Mutating a nanobody against SecD

The target is preprotein translocase subunit SecD from Mycobacteriales, possibly a single domain of it.

Target sequence: MTVRPEDVLPDDQSTADFGGTPLRKGTVAAFVRNAQSLEAAREGSPEADELVAALTAAVPQLRAIGVLDVFAPVSPRLRAVVDAAEG

Starting nanobody, numbered sequentially along the chain: QVQLVESGGGLVQPGGSLRLSCVASGFTGRFLLSNWFRQAPGKEREFVAGVYPGGTGTYYADSVKGRFTVSRDDAKNTVYLQMNSLKPEDTGVYYCKRFDVKRNAWLWGQGTQVTVSS

Folding the sequences together gives this model.
Amino acid sequence: MTVRPEDVLPDDQSTADFGGTPLRKGTVAAFVRNAQSLEAAREGSPEADELVAALTAAVPQLRAIGVLDVFAPVSPRLRAVVDAAEG
Amino acid sequence: QVQLVESGGGLVQPGGSLRLSCVASGFTGRFLLSNWFRQAPGKEREFVAGVYPGGTGTYYADSVKGRFTVSRDDAKNTVYLQMNSLKPEDTGVYYCKRFDVKRNAWLWGQGTQVTVSS
Repeated sequence: MTVRPEDVLPDDQSTADFGGTPLRKGTVAAFVRNAQSLEAAREGSPEADELVAALTAAVPQLRAIGVLDVFAPVSPRLRAVVDAAEG
Repeated sequence: QVQLVESGGGLVQPGGSLRLSCVASGFTGRFLLSNWFRQAPGKEREFVAGVYPGGTGTYYADSVKGRFTVSRDDAKNTVYLQMNSLKPEDTGVYYCKRFDVKRNAWLWGQGTQVTVSS
């Protein structure tokens, strides 16, 4: 049987718990947007620095829902972030 | 508590070489991106080079490409900057900046002076 979006996170909730890690709606989408922004940011800029911090902080949440068991980062920079975070 | 300490700066003639080191003390975690910046008197601090762990990549400002090489030894918590073919324009204070993954924070060193002069 298939799993529907509301089976993972009911419509009346904005967060769900995955093995002790609370996950908010939009977590994956925000990660993707931040990763795309990092690729466009200048090396060493304040922008890039903030994006590195935000991406690194989100990795445990992505691991908790299994995204990284199914998908791998294409970008070498993003792969380095994922490999360093909570490894 | 965690300190980044740069060393290897000094006075060198144009065309010469220096190797900078940045050692982390009091550190028990993992650094992600490790960068070198420099600042000449009266100028803004500017990016020089950066390195990601595990051979993922190195990045250089256009002004130093082909002359400088950044590298790291994670077992020693150290990042290096090999500077070859030095020019007077490379004169400045060189700073190490590293991302502490556990603290989710960027750390700066105190800087080391590089002077390229006849």

All structures and effects on binding here are computed predictions, and none is confirmed by experiment.

The first mutant carries P53→D and T58→R in CDR2, which together raise predicted affinity. Neither original residue holds a steady contact. D53 now grazes target A80, R58 still makes no lasting contact, and the hydrogen bond from binder R30 moves from the backbone of target A84 to that of D83. These small shifts do not clearly explain the gain. The mutant becomes the template, the best design so far, on which further mutations are made.

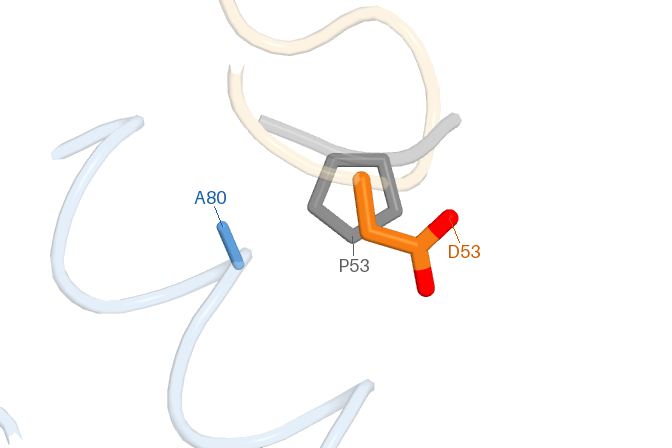
P53→D beside target A80, with the old side chain in gray, the new one in orange and target residues in blue. In every panel, a dashed line is a polar contact in that particular model; the text goes by what most predictions agree on, which may be fewer bonds.

G57→L, also in CDR2, may make the binder more potent than the template. Glycine has no steady contact, whereas leucine lies against target P76 and R77. Binder R30 also recovers its bond to the target A84 backbone, and binder Y52 packs against target E43. The leucine probably helps by covering the proline ring and the nonpolar stem of the arginine. L57 joins the template.

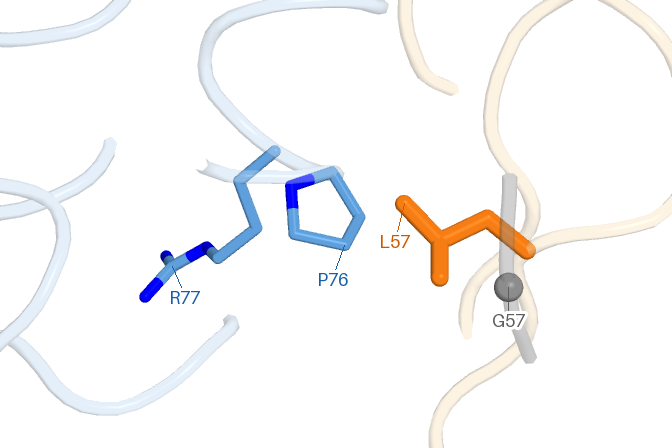
G57→L with target P76 and R77.

The CDR3 mutant F99→I, V101→R is predicted to be far less able to bind. In the template, F99 rests on target V52, A53 and T56, and V101 on target A84. The mutant has no reliable placement on the target. A smaller side chain at 99 and a long, charged one at 101 could each disturb this largely nonpolar surface. The template stays.

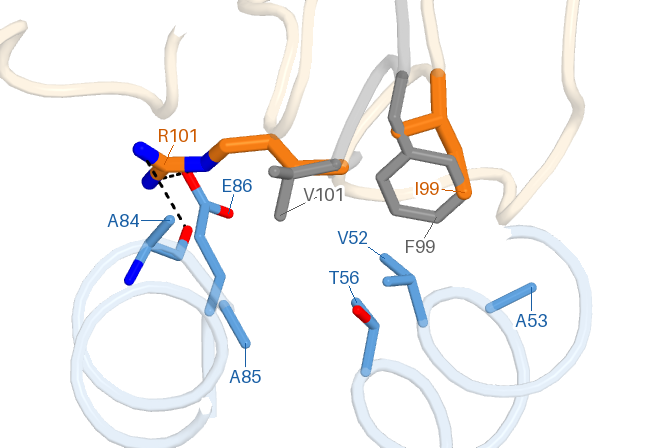
F99→I and V101→R with target V52, A53, T56, A84, A85 and E86.

The modelled effect of Y52→F, V101→A and A105→V is to reduce binding. Binder Y52 hydrogen-bonds to target E43 and R77. Phenylalanine lacks the hydroxyl and loses both bonds, although it packs on R77 and A80. A101 still touches target A84, and position 105 has no steady contact either way. Binder R30 lets go of A84, while binder N104 gains a bond to the target A53 backbone. The lost polar contacts are a plausible cause, and none of the mutations is kept.

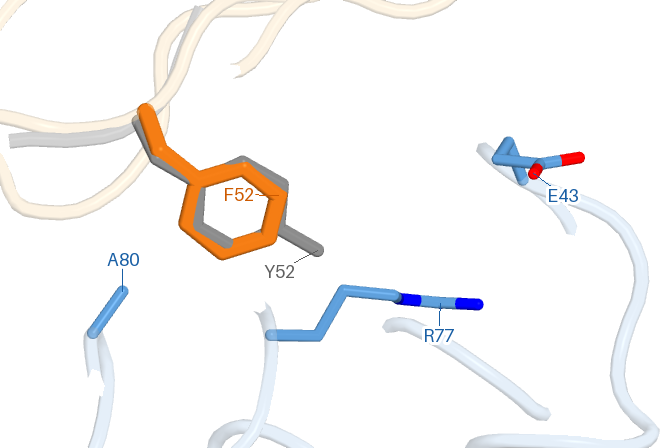
Y52→F with target E43, R77 and A80.

Next come K97→V and V101→F in CDR3, which severely hurt predicted binding. K97 forms a salt bridge with target D49 that valine cannot make, and phenylalanine adds bulk where V101 meets target A84. No dependable complex emerges, so the two effects cannot be separated. Both mutations are dropped.

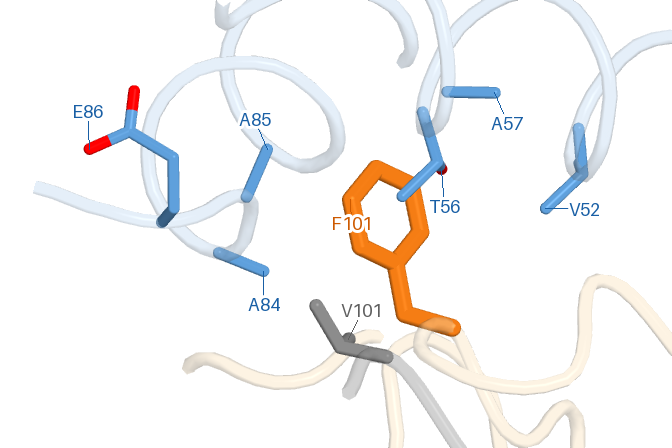
V101→F laid onto the template's pose, with target V52, T56, A57, A84, A85 and E86.

F99→W on its own sharply lowers predicted affinity. The packing of F99 on target V52, A53 and T56 gives way to an uncertain binding mode. Tryptophan is also aromatic, so the likely problem is the size or shape of its double ring against this helix. F99 stays.

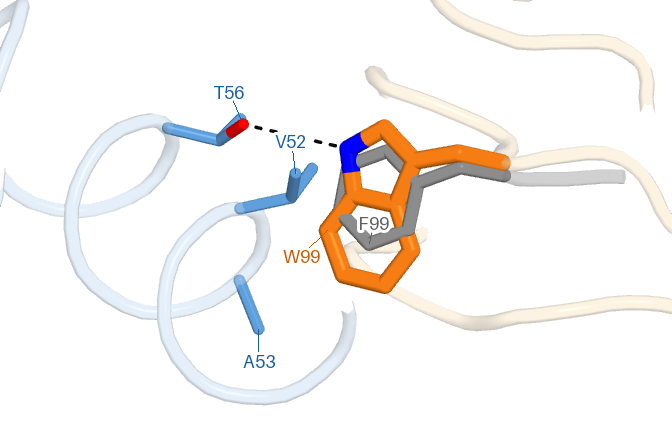
F99→W with target V52, A53 and T56.

L32→E in CDR1 may leave the binder about as potent as the template. The modelled complex, however, is different. L32 sits on target A80, V81 and A84, whereas E32 touches target A30 in a new pose. The similar outcome therefore does not show that the original nonpolar patch accepts a charge. The template keeps L32.

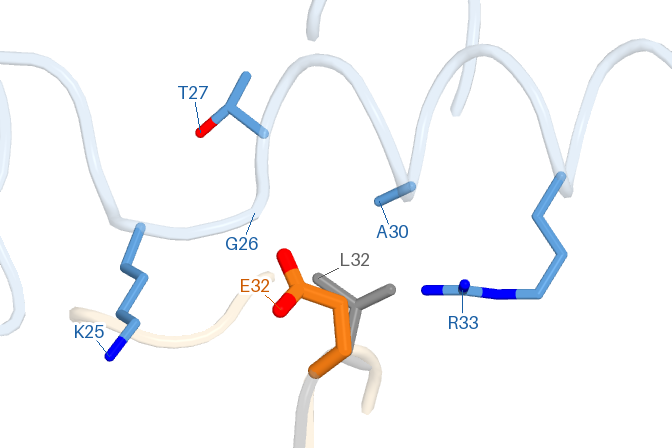
L32→E with the old binder laid onto the new pose, showing target K25, G26, T27, A30 and R33.

The F99→G mutant is expected to be much less able to bind. Glycine offers nothing to replace the ring on target V52, A53 and T56. It makes no steady contact, and the nanobody adopts another pose. Since both enlarging and removing the side chain are costly, phenylalanine appears to be a close fit, and it is retained.

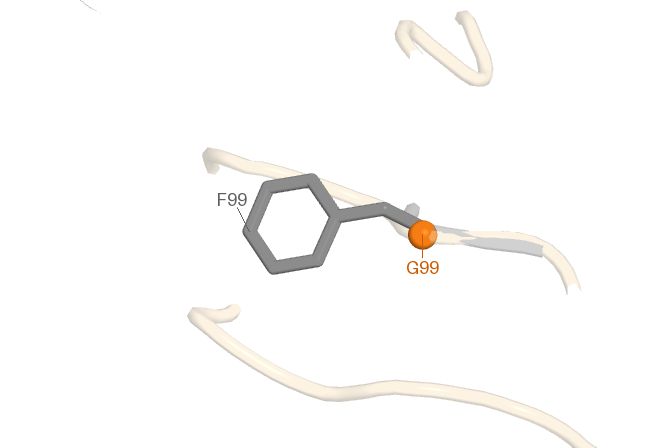
F99→G with the old binder laid onto the new pose, where no target residue is near enough to draw.

L32→G greatly reduces modelled binding. Without the leucine that covers target A80, V81 and A84, the binder finds no convincing position. This suggests that the original pose depends on nonpolar bulk here, though glycine may also loosen CDR1. The mutation is discarded.

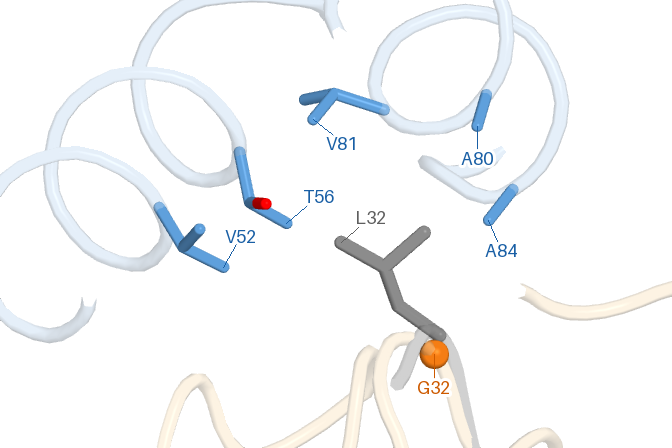
L32→G laid onto the template's pose, with target V52, T56, A80, V81 and A84.

L57→D is tested next and hurts predicted binding. Leucine packs on target P76 and R77, but aspartate only brushes P76 and forms no salt bridge with the arginine. The bond from binder R30 to target A84 and the packing of binder Y52 on target E43, both gained with leucine, disappear. Nonpolar coverage seems to matter more here than an opposite charge. L57 remains.

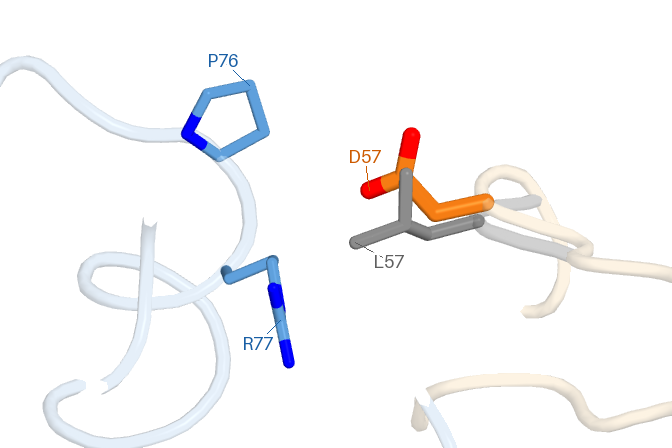
L57→D with target P76 and R77.

Combining L32→D, L57→H and N104→R makes predicted affinity fall steeply. The template's leucines cover target A80, V81 and A84 and target P76 and R77, while N104 lies against target A53. All are replaced by polar or charged residues, and no trustworthy pose results. Losing the leucines fits the earlier single mutants, but the share of each mutation is unknown. The template is unchanged.

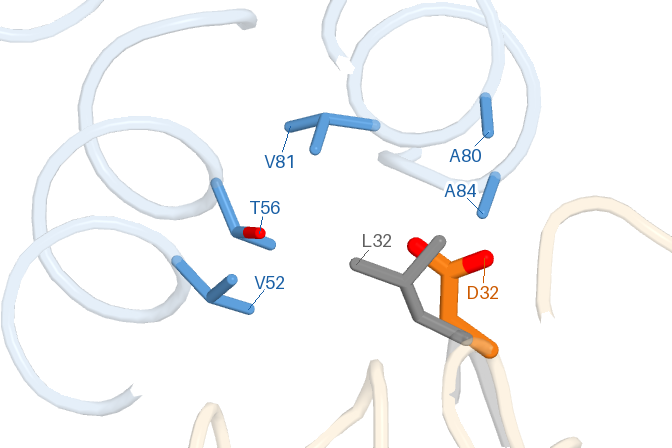
L32→D laid onto the template's pose, with target V52, T56, A80, V81 and A84.

R30→N, Y52→F and V101→A may render the binder far less potent. R30 in CDR1 hydrogen-bonds to the backbone of target D83 and A84, and asparagine may be too short to do so. The mutant cannot be placed with confidence. The other two mutations cost less when paired with A105→V, which points toward R30 without isolating it. None is carried forward.

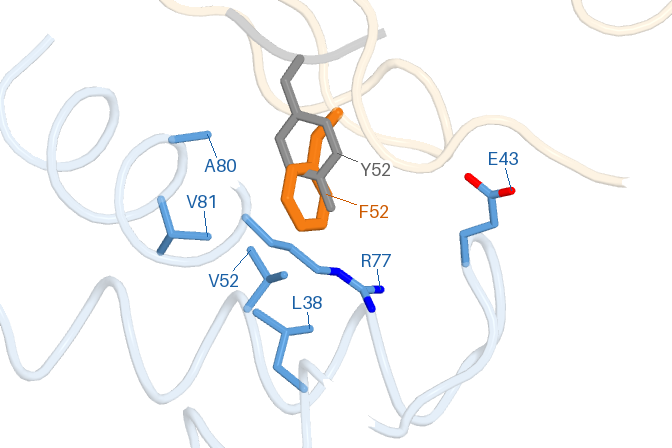
Y52→F with target L38, E43, V52, R77, A80 and V81.

The R30→F, Y52→A, F99→Q mutant is thought to be much less able to bind. It removes the arginine that bonds to target D83 and A84, the tyrosine that bonds to target E43 and R77, and the ring on target V52, A53 and T56. With all three CDRs altered, the pose is unresolved and no single cause stands out. The template stays.

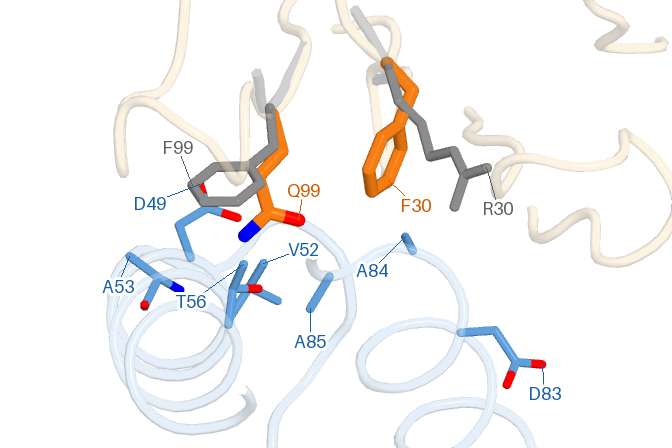
F99→Q and R30→F laid onto the template's pose, with target D49, V52, A53, T56, D83, A84 and A85.

The computed effect of L33→R, Y59→H and V101→R is a large drop in binding. In the template, L33 in CDR1 only skims target E43, Y59 in CDR2 packs on target E43 and R77, and V101 meets target A84. The mutant has no credible pose, even though acidic target residues lie near both arginine positions. It is set aside.

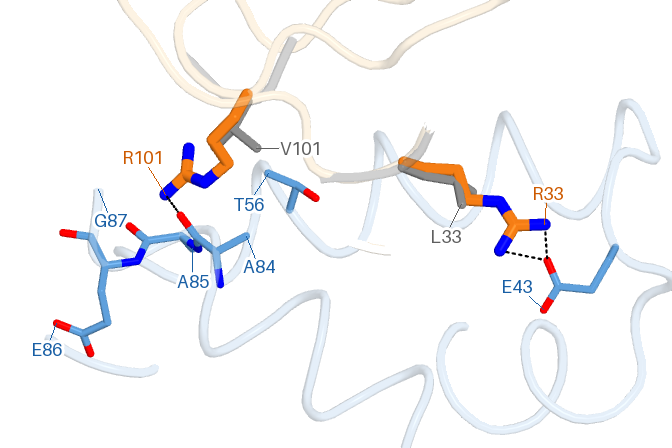
V101→R and L33→R with target E43, T56, A84, A85, E86 and G87.

L57→F together with V101→R badly hurts predicted binding. Larger side chains replace those on target P76 and R77 and on target A84, and the complex again becomes uncertain. Every mutant containing R101 fares this poorly, suggesting that arginine does not suit the spot, although it is never tested alone. Neither mutation is kept.

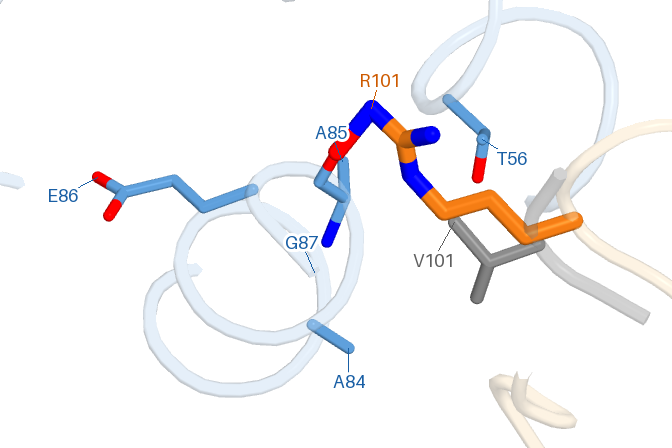
V101→R with target T56, A84, A85, E86 and G87.

In CDR2, Y52→W, D53→S and T56→S together raise predicted affinity. W52 keeps a hydrogen bond to target E43 and packs on E43 and R77, giving up tyrosine's bond to R77 and its packing on target A80. Binder S53 grazes A80 where D53 grazed A84, and binder position 56 has no steady contact before or after. A broader ring that still donates a hydrogen bond may explain the gain, but the serines could contribute. All three enter the template.

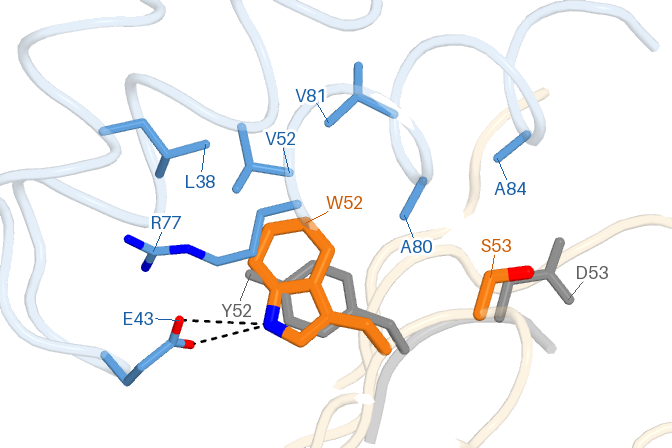
Y52→W and D53→S with target L38, E43, V52, R77, A80, V81 and A84.

L33→I with W52→F may make the binder less potent than this template. I33 packs on target V52, which leucine hardly reaches. F52 lies against target E43, R77 and A80 but cannot hydrogen-bond to E43, and binder Y59 loses its contact with R77. As with the earlier F52 mutants, the missing donor is a plausible but unisolated cause. The template stays.

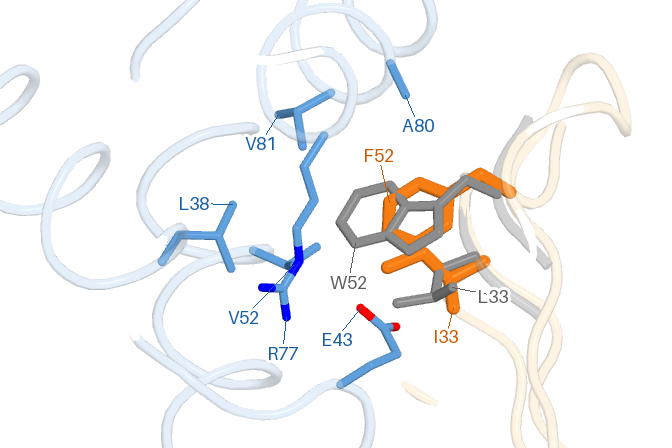
W52→F and L33→I with target L38, E43, V52, R77, A80 and V81.

The best design overall carries Y52→W, P53→S, T56→S, G57→L and T58→R, all in CDR2. It has a confidently modelled interface and is predicted to bind far better than the starting nanobody.

Final sequence: QVQLVESGGGLVQPGGSLRLSCVASGFTGRFLLSNWFRQAPGKEREFVAGVWSGGSLRYYADSVKGRFTVSRDDAKNTVYLQMNSLKPEDTGVYYCKRFDVKRNAWLWGQGTQVTVSS

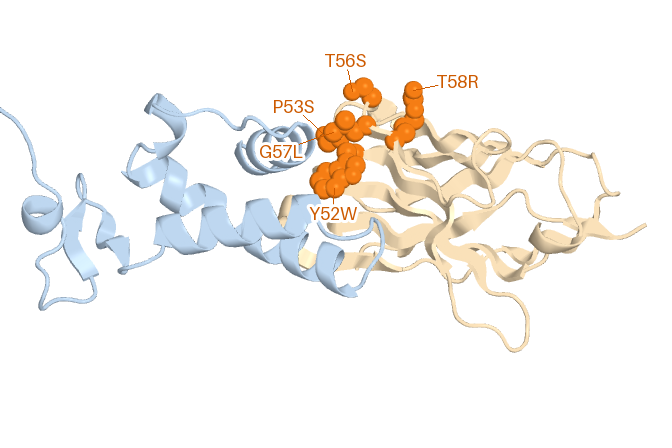
The final complex, with the target in pale blue, the binder in pale orange and side chains that differ from the start as orange spheres.

On this target, the predictions favor well-fitted nonpolar side chains on the helices, with polar contacts alongside. Binder F99 suits target V52, A53 and T56, binder L32 suits A80, V81 and A84, and binder L57 suits P76 and R77. These have the clearest support, from single mutations. Less directly, the predictions favor a hydrogen-bonding aromatic at binder position 52 for target E43, a small nonpolar residue at 101 and arginine at 30 for target A84, and lysine at 97 for target D49. Binder Y59 on target E43 and R77, W106 on D49 and V52, and the framework residues F37 and F47 on the loop around target G44 complete the interface.

The predictions disfavor glycine at binder positions 32, 57 and 99, tryptophan at 99 and aspartate at 57. Bulky residues at 101 and phenylalanine at 52 also look unfavorable, though only in combined mutants. Glutamate at 32 offers no predicted gain and moves the binder to a different pose.